# Substitutions in a minibinder against a bacterial VapC toxin

The target was a bacterial VapC family toxin from a type II toxin-antitoxin system, and the binder was a 73-residue helical miniprotein.

Target sequence: MCWLICCANIPAVAWFDALHEDEELAVSGYVVMELIQGCRNKAEQDRVQRELATYGVVWLSSTDCDQALDVFATYRFSHNAGVLDVLIGQTAVALGVPLHTFNQRHYSFIPGVQTIQPYTKSG

Starting design: QSISEMSQKQSIAALESIIKEAEANGASASDLASARQALRYAQEEAAEGDSPENRNYLRRLVRNSLRILRKYQ

This is the structural model for those sequences.
Amino acid sequence: MCWLICCANIPAVAWFDALHEDEELAVSGYVVMELIQGCRNKAEQDRVQRELATYGVVWLSSTDCDQALDVFATYRFSHNAGVLDVLIGQTAVALGVPLHTFNQRHYSFIPGVQTIQPYTKSG
Amino acid sequence: QSISEMSQKQSIAALESIIKEAEANGASASDLASARQALRYAQEEAAEGDSPENRNYLRRLVRNSLRILRKYQ
């Protein structure tokens, strides 16, 4: 089973991987881009990429991108839809898997998306 | 041989073999780039020492590279 991870926090990714060690894990390429965007320098980027090198990276097909465009156009102004949020959400829809995220409200408007919080934050 | 039992040297040899077979079978530049980066990480990590954690990291690199390049094996 392929799990799609939408966490910008590397410790949360490692926690999730440990809980599902017999499952295939995948990360959206768009999430990888977000993680790299959040790095302050090349050394941080190298560490992130080293940690992520053991996960499968998944991308939308061109057909799935067409559907993502339709979702974005439909919800852009009614829900302030974000480009990366739609791409990430549509990846989960296309694969038929839940999207693990702490930002469930970012994706709730996307038809067919199912979001799961990885764990309950405390403090 | 099971991936879960590979030594560091066996993991590196497996990565080299996966890449070589994929090249021979016409794998895309993008797919090869990911596996080649995994090989570099494996070589760097192995040079730092032989530990259960390093062995497991290298085995995960093998699994992921095999997943990416499976249709070429």
């Amino acid at each position: 089973m392929c799990w799609l991870i939408c966490c910008a926090n590397i410790p949360a990714v490692a926690w999730f991987d440990a809980l599902h060690e017999d499952e295939e894990l995948a990360v959206s390429g768009y999430v990888v881009m977000e993680l790299i965007q959040g790095c302050r320098n090349k050394a941080e980027q190298d560490r992130v990429q080293r940690e992520l090198a053991t996960y499968g990276v998944v991308w939308l097909s061109s057909t799935d991108c067409d559907q993502a465009l339709d979702v974005f156009a439909t919800y852009r102004f009614s829900h302030n839809a974000g480009v990366l949020d739609v791409l990430i959400g549509q990846t989960a829809v296309a694969l038929g898997v839940p999207l693990h995220t702490f930002n469930q409200r970012h994706y709730s408007f996307i038809p067919g998306v199912q979001t799961i919080q990885p764990y309950t934050k405390s403090g | 041989q099971s991936i879960s039992e590979m030594s560091q040297k066996q993991s590196i040899a497996a990565l080299e073999s996966i890449i070589k077979e994929a090249e021979a079978n016409g794998a895309s530049a993008s797919d090869l780039a990911s596996a080649r980066q995994a090989l570099r990480y494996a070589q760097e990590e192995a040079a730092e020492g032989d530990s259960p954690e390093n062995r497991n990291y290298l085995r995960r690199l093998v699994r992921n590279s095999l997943r990416i390049l499976r249709k070429y094996q």

All structures and binding outcomes here are predictions, with no experimental measurement behind them.

The starting design met the target through helices 2 and 3. On helix 2, Y41 lay against target Q49, R50 and A53, while E44 and E45 formed salt bridges with target R50. On helix 3, Y57 hydrogen-bonded to the backbone of target R50, and Y57, R60 and L61 gathered around target T54. Farther along, N64 hydrogen-bonded to the target backbone at A53, Y55 and G56, and R67 paired with target E24.

Each step modified the best design so far, the incumbent, and was compared with it. All substitutions refer to the binder.

## Step 1: K9E/K20A

K9E/K20A ranked higher than the starting design and became the incumbent. Neither helix 1 position held a steady target contact before or after, but on helix 3, N56 gained packing against target D17 and R60 against target F16. Any effect was probably indirect, and the two substitutions could not be credited separately.

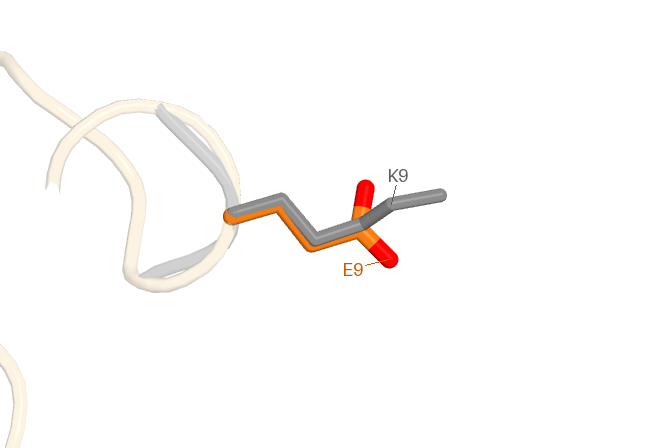
K9E, with the old binder laid onto the new pose and no target residue near enough to draw; close-ups show old side chains in gray, new ones in orange and target residues in blue. Only one of the repeated predictions is pictured each time, with dashes for its possible hydrogen bonds; some don't hold up in repeat predictions, and the text doesn't count them.

## Step 2: E44N

E44N was a poorer predicted binder and was dropped. The helix 2 glutamate had formed a salt bridge with target R50, whereas the shorter, neutral asparagine made no lasting contact. N56 also lost its packing on target D17. The target arginine appeared to favor a negative partner here.

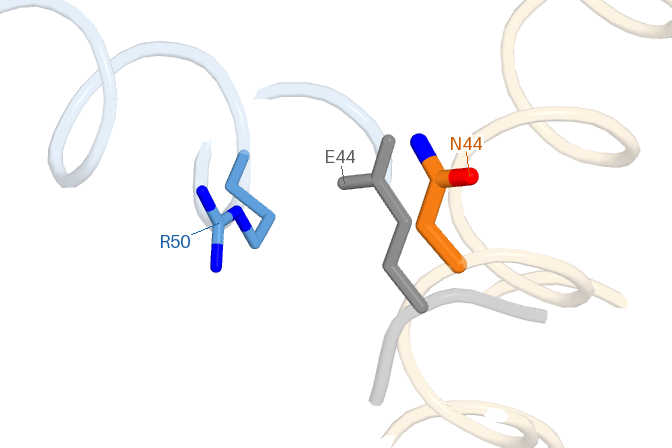
E44N with target R50.

## Step 3: A35L/A38S

A35L/A38S ranked about level with the incumbent, which stayed. Neither helix 2 alanine had touched the target consistently. L35 remained out of contact and S38 only grazed target A53, so the interface gained little.

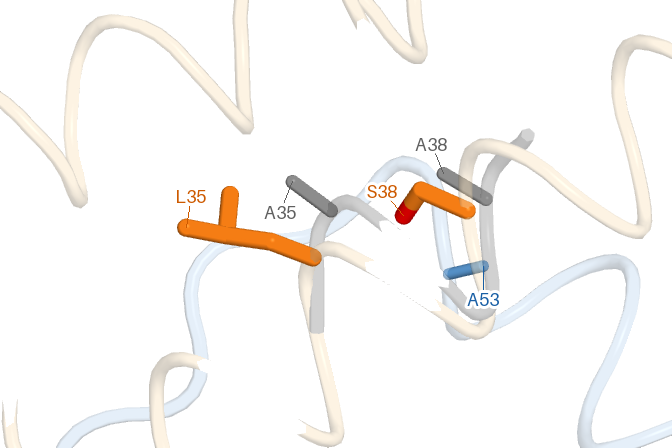
A38S and A35L with target A53.

## Step 4: E45K/R60K/L61F

With E45K/R60K/L61F, predicted binding was far weaker, and the variant was discarded. It could not be placed reliably on the target. In the incumbent, E45 paired with target R50, R60 packed against target F16 and T54 while pairing with D17, and L61 covered target A53 and T54. Lysine at 45 could have repelled R50, but losing the arginine at 60 or adding bulk at 61 may also have mattered.

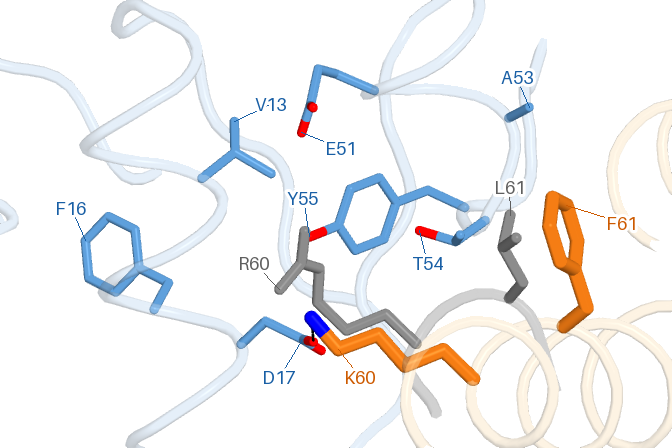
R60K and L61F with target V13, F16, D17, E51, A53, T54 and Y55.

## Step 5: S2G/R60E/L61V

S2G/R60E/L61V ranked far lower and was set aside. Its position on the target was uncertain. S2, in the N-terminal loop, had only brushed target E21, making the helix 3 changes likelier causes. Glutamate at 60 would face the like charge of target D17, and valine might not reach target A53 and T54 as leucine had.

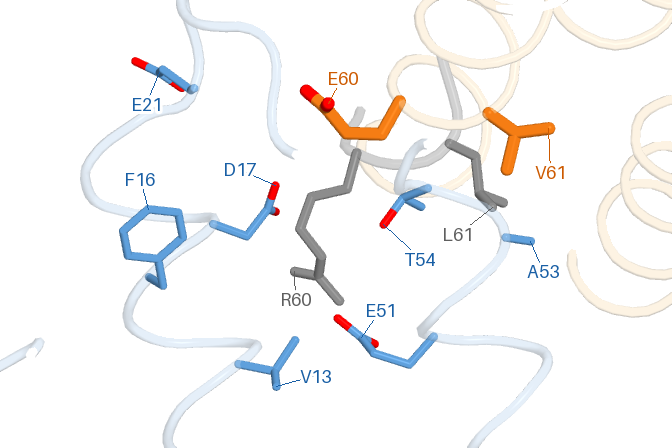
R60E and L61V with target V13, F16, D17, E21, E51, A53 and T54.

## Step 6: N56H/N64S

N56H/N64S was computed to be highly unfavorable and was not kept. S64 still touched target T54 but lost the asparagine's hydrogen bonds to the backbone of target A53, Y55 and G56. H56 only skimmed target D17, and R60 gained a hydrogen bond to target T54 while leaving F16. Serine was plausibly too short to replace the amide, although its effect was not isolated.

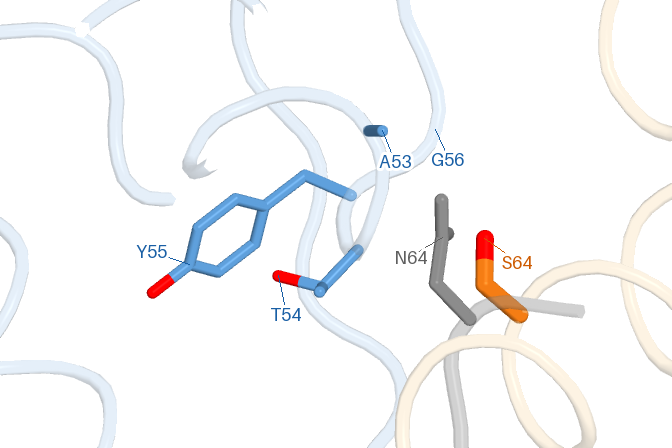
N64S with target A53, T54, Y55 and G56.

## Step 7: Y41W/R67Q

Y41W/R67Q was inferior by the score, so the incumbent stood. The binder adopted a different pose, with W41 faintly contacting target S78 and N80 and Q67 resting on target F77. Gone were the tyrosine's packing on target Q49, R50 and A53 and the arginine's salt bridge with target E24. Either the larger ring or the lost charge could have prompted the move.

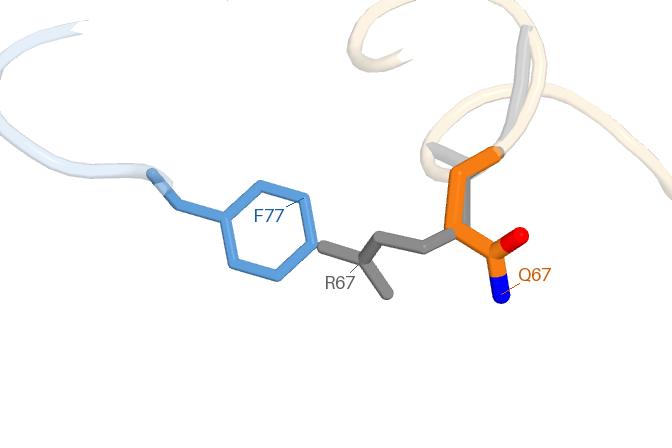
R67Q with target F77, the old binder laid onto the new pose.

## Step 8: N64W/R70G

N64W/R70G was a much poorer predicted binder and was dropped. No dependable binding mode emerged. Tryptophan probably could not fit where N64 had bonded to the target backbone. Glycine, meanwhile, removed the salt bridge that R70 made with target E24 in the incumbent and may have loosened the end of helix 3.

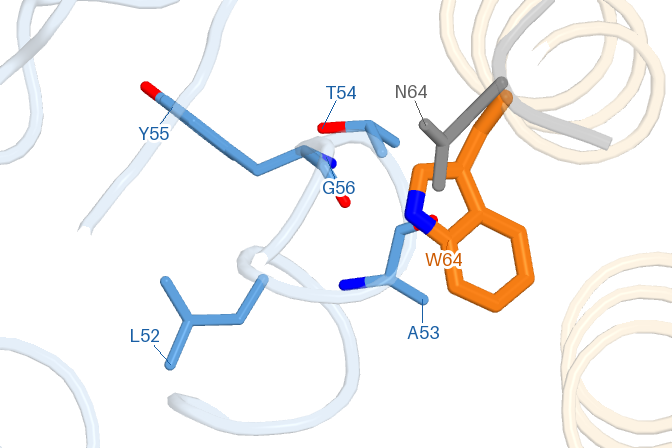
N64W, laid onto the earlier design's pose, with target L52, A53, T54, Y55 and G56.

## Step 9: Y41N/L61F

Y41N/L61F ranked far below the incumbent and went no further. The complex was too uncertain to read new contacts from. Both original side chains had packed on target A53, with Y41 extending to Q49 and R50 and L61 to T54. Asparagine offered little nonpolar surface, and phenylalanine may have crowded the site. As in step 4, L61F was not tested alone.

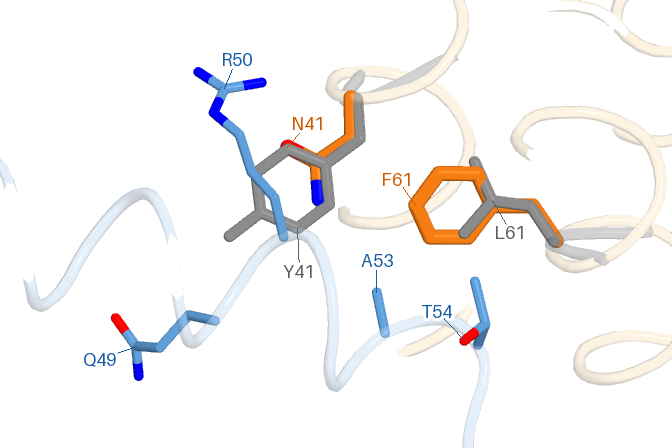
Y41N and L61F, laid onto the earlier design's pose, with target Q49, R50, A53 and T54.

## Step 10: A35L/A38S/N54K

For A35L/A38S/N54K, predicted binding was stronger, and all three substitutions were carried forward. The first two had been neutral on the same incumbent in step 3, which pointed to N54K, at least in their company. The contacts did not explain the gain. Position 54 on helix 3 had no steady target partner before or after, L35 had none either, S38 just grazed target A53, and N56 lost its packing on target D17.

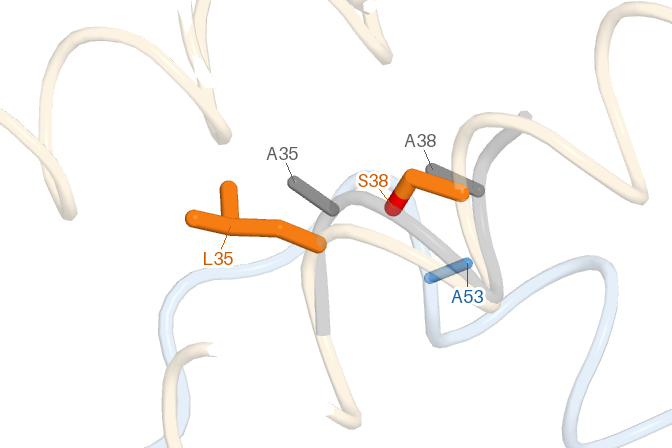
A38S and A35L with target A53.

## Step 11: Q10D

Q10D was superior by the score and joined the incumbent. Neither glutamine nor aspartate at this helix 1 position engaged the target steadily. Elsewhere, N56 regained target D17 and Y41 lost target Q49. That exchange suggested a small shift in seating but gave no clear reason for the improvement.

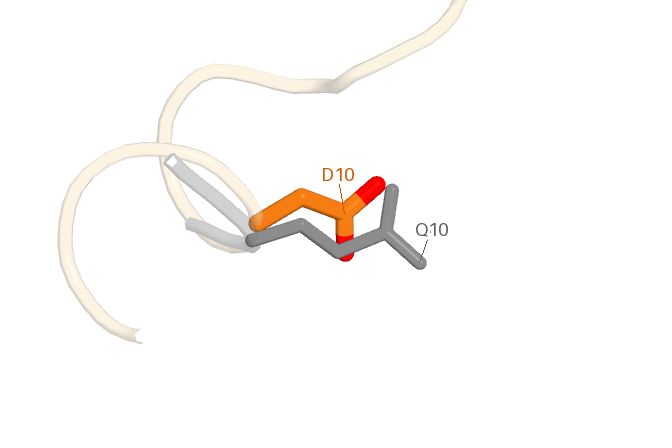
Q10D, with no target residue near enough to draw.

## Step 12: R70E

R70E was computed to be unfavorable and was not retained. The salt bridge from the end of helix 3 to target E24 disappeared, and the glutamate found no replacement. N56, R60 and R67 also lost their packing on target D17, F16 and G56, respectively. Repulsion from E24 may have disturbed the seating of the whole helix.

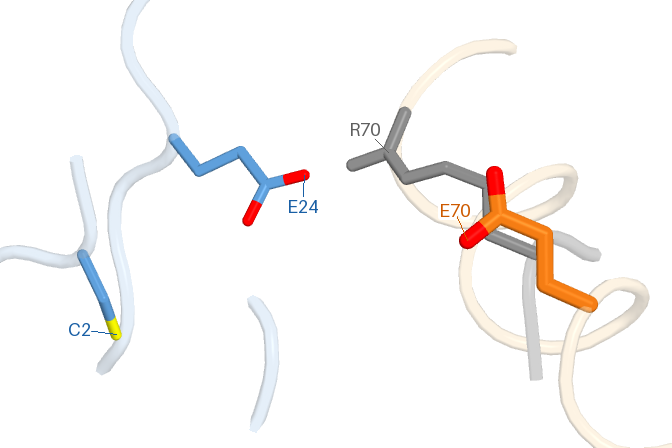
R70E with target C2 and E24.

## Step 13: S4N/Y57A/R63L

S4N/Y57A/R63L ranked much lower, leaving the incumbent in place. The variant had no well-defined placement. In the incumbent, S4 made a backbone hydrogen bond to target E21, and R63 lightly touched target E21, E23 and E24. Y57 packed on target R50 and T54 and bonded to the R50 backbone. Losing that ring and hydroxyl was a likely cause, though leucine also removed a positive charge beside an acidic patch.

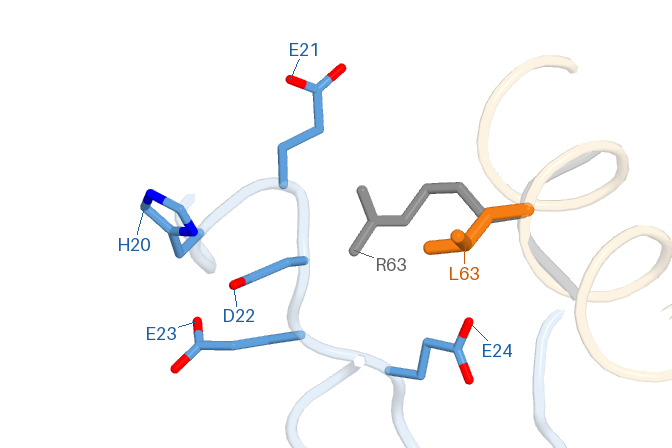
R63L, laid onto the earlier design's pose, with target H20, E21, D22, E23 and E24.

## Step 14: S4R/R60F/R67Q

S4R/R60F/R67Q was far inferior by the score and was discarded. Its docking could not be trusted. R60 had by then paired with target D17 and E51 while packing on F16 and T54, and phenylalanine could offer packing but no charge. The loop contact of S4 with target E21 and the packing of R67 on target E24 and G56 may also have suffered.

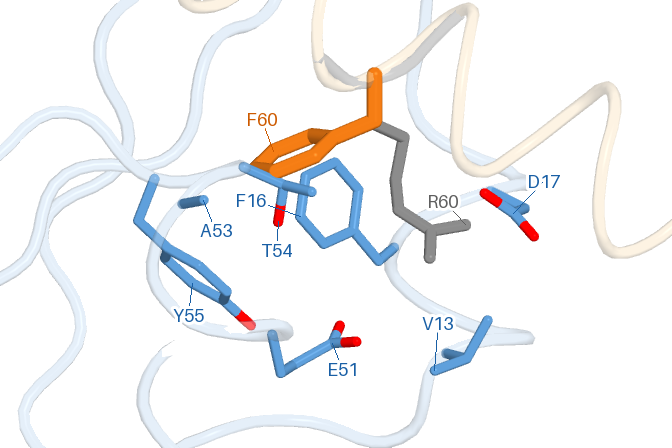
R60F, laid onto the earlier design's pose, with target V13, F16, D17, E51, A53, T54 and Y55.

## Step 15: E44N

E44N, applied to the updated incumbent, made predicted binding much weaker and was not kept. As in step 2, the salt bridge with target R50 vanished and N56 left target D17. This time R60 also left target F16, and R67 left target G56. The wider loss suggested that this helix 2 charge helped hold helix 3 in position.

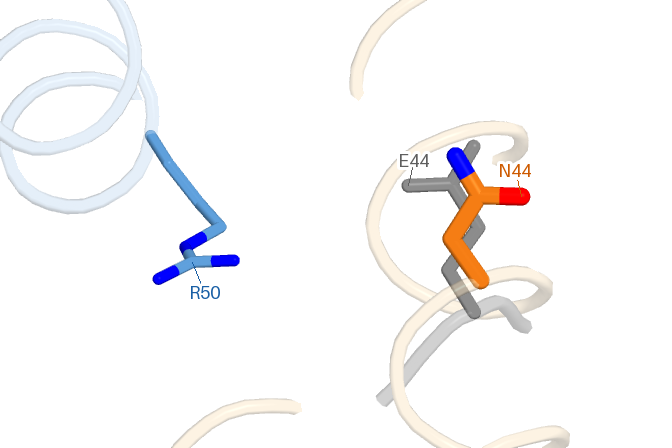
E44N with target R50.

## Step 16: S38D

S38D was a far poorer predicted binder, and serine stayed. No reliable pose was found, even though S38 had only just reached target A53. Since alanine and serine had both been tolerated, this helix 2 position probably lacked the room or solvent exposure for a carboxylate.

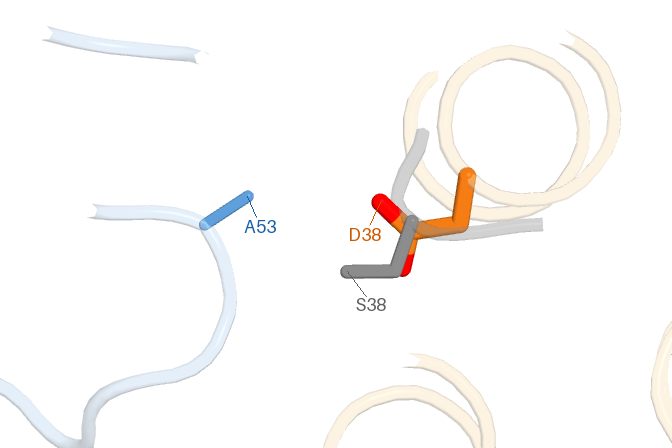
S38D with target A53.

## Step 17: Y57L/R60F/R70K

Y57L/R60F/R70K was computed to be strongly unfavorable and was dropped. The binder's location was again unresolved. Leucine could not supply the hydrogen bond from Y57 to the target R50 backbone, nor could phenylalanine pair with target D17 and E51. Lysine kept the charge that had faced target E24, but its own effect could not be separated.

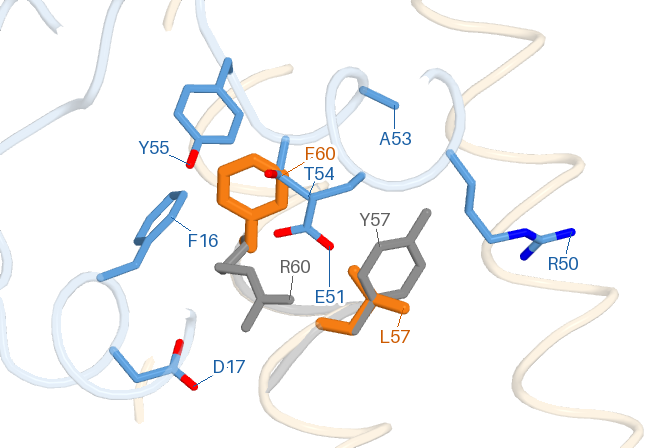
R60F and Y57L, laid onto the earlier design's pose, with target F16, D17, R50, E51, A53, T54 and Y55.

## The best design

The design from step 11, carrying K9E/Q10D/K20A/A35L/A38S/N54K, was the best overall. It ranked far higher than the start and had a confidently predicted interface.

Final design: QSISEMSQEDSIAALESIIAEAEANGASASDLASLRQSLRYAQEEAAEGDSPEKRNYLRRLVRNSLRILRKYQ

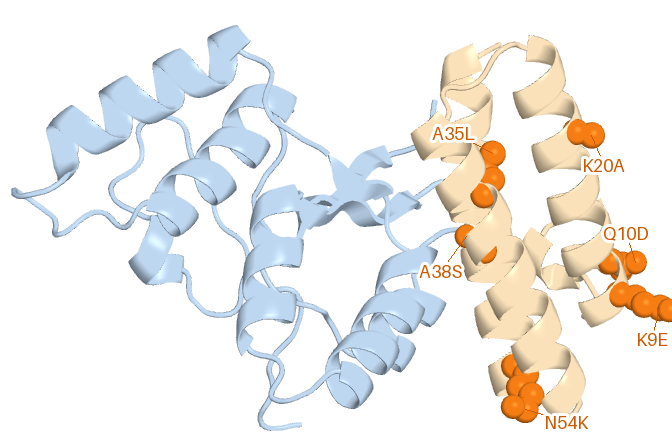
The whole final complex, with the target pale blue, the binder pale orange and side chains that differ from the start as orange spheres.

## What the predictions favored

The predictions favored a binder whose charges complemented the target's: acidic E44 and E45 at target R50, R60 between target D17 and E51, and R70 at target E24. Single substitutions supported the charges at binder positions 44 and 70 directly. The case for the other contact residues rested on modelled contacts and combined substitutions.

Around target R50, A53 and T54, the favored binder side chains were tyrosines at 41 and 57 and a medium-sized aliphatic leucine at 61. The amide of binder N64 suited the target backbone at A53, Y55 and G56. At the edges, binder N56 packed on target D17, R67 lay on target E24 and G56, and S2, I3 and S4 hydrogen-bonded to target E21.

The changes to avoid were neutralizing or reversing the paired charges, resizing the central packing residues, replacing the amide at binder position 64, and putting an acid at position 38, where a small neutral residue fitted. Every predicted gain came from positions with little or no target contact, while the central side chains were left intact.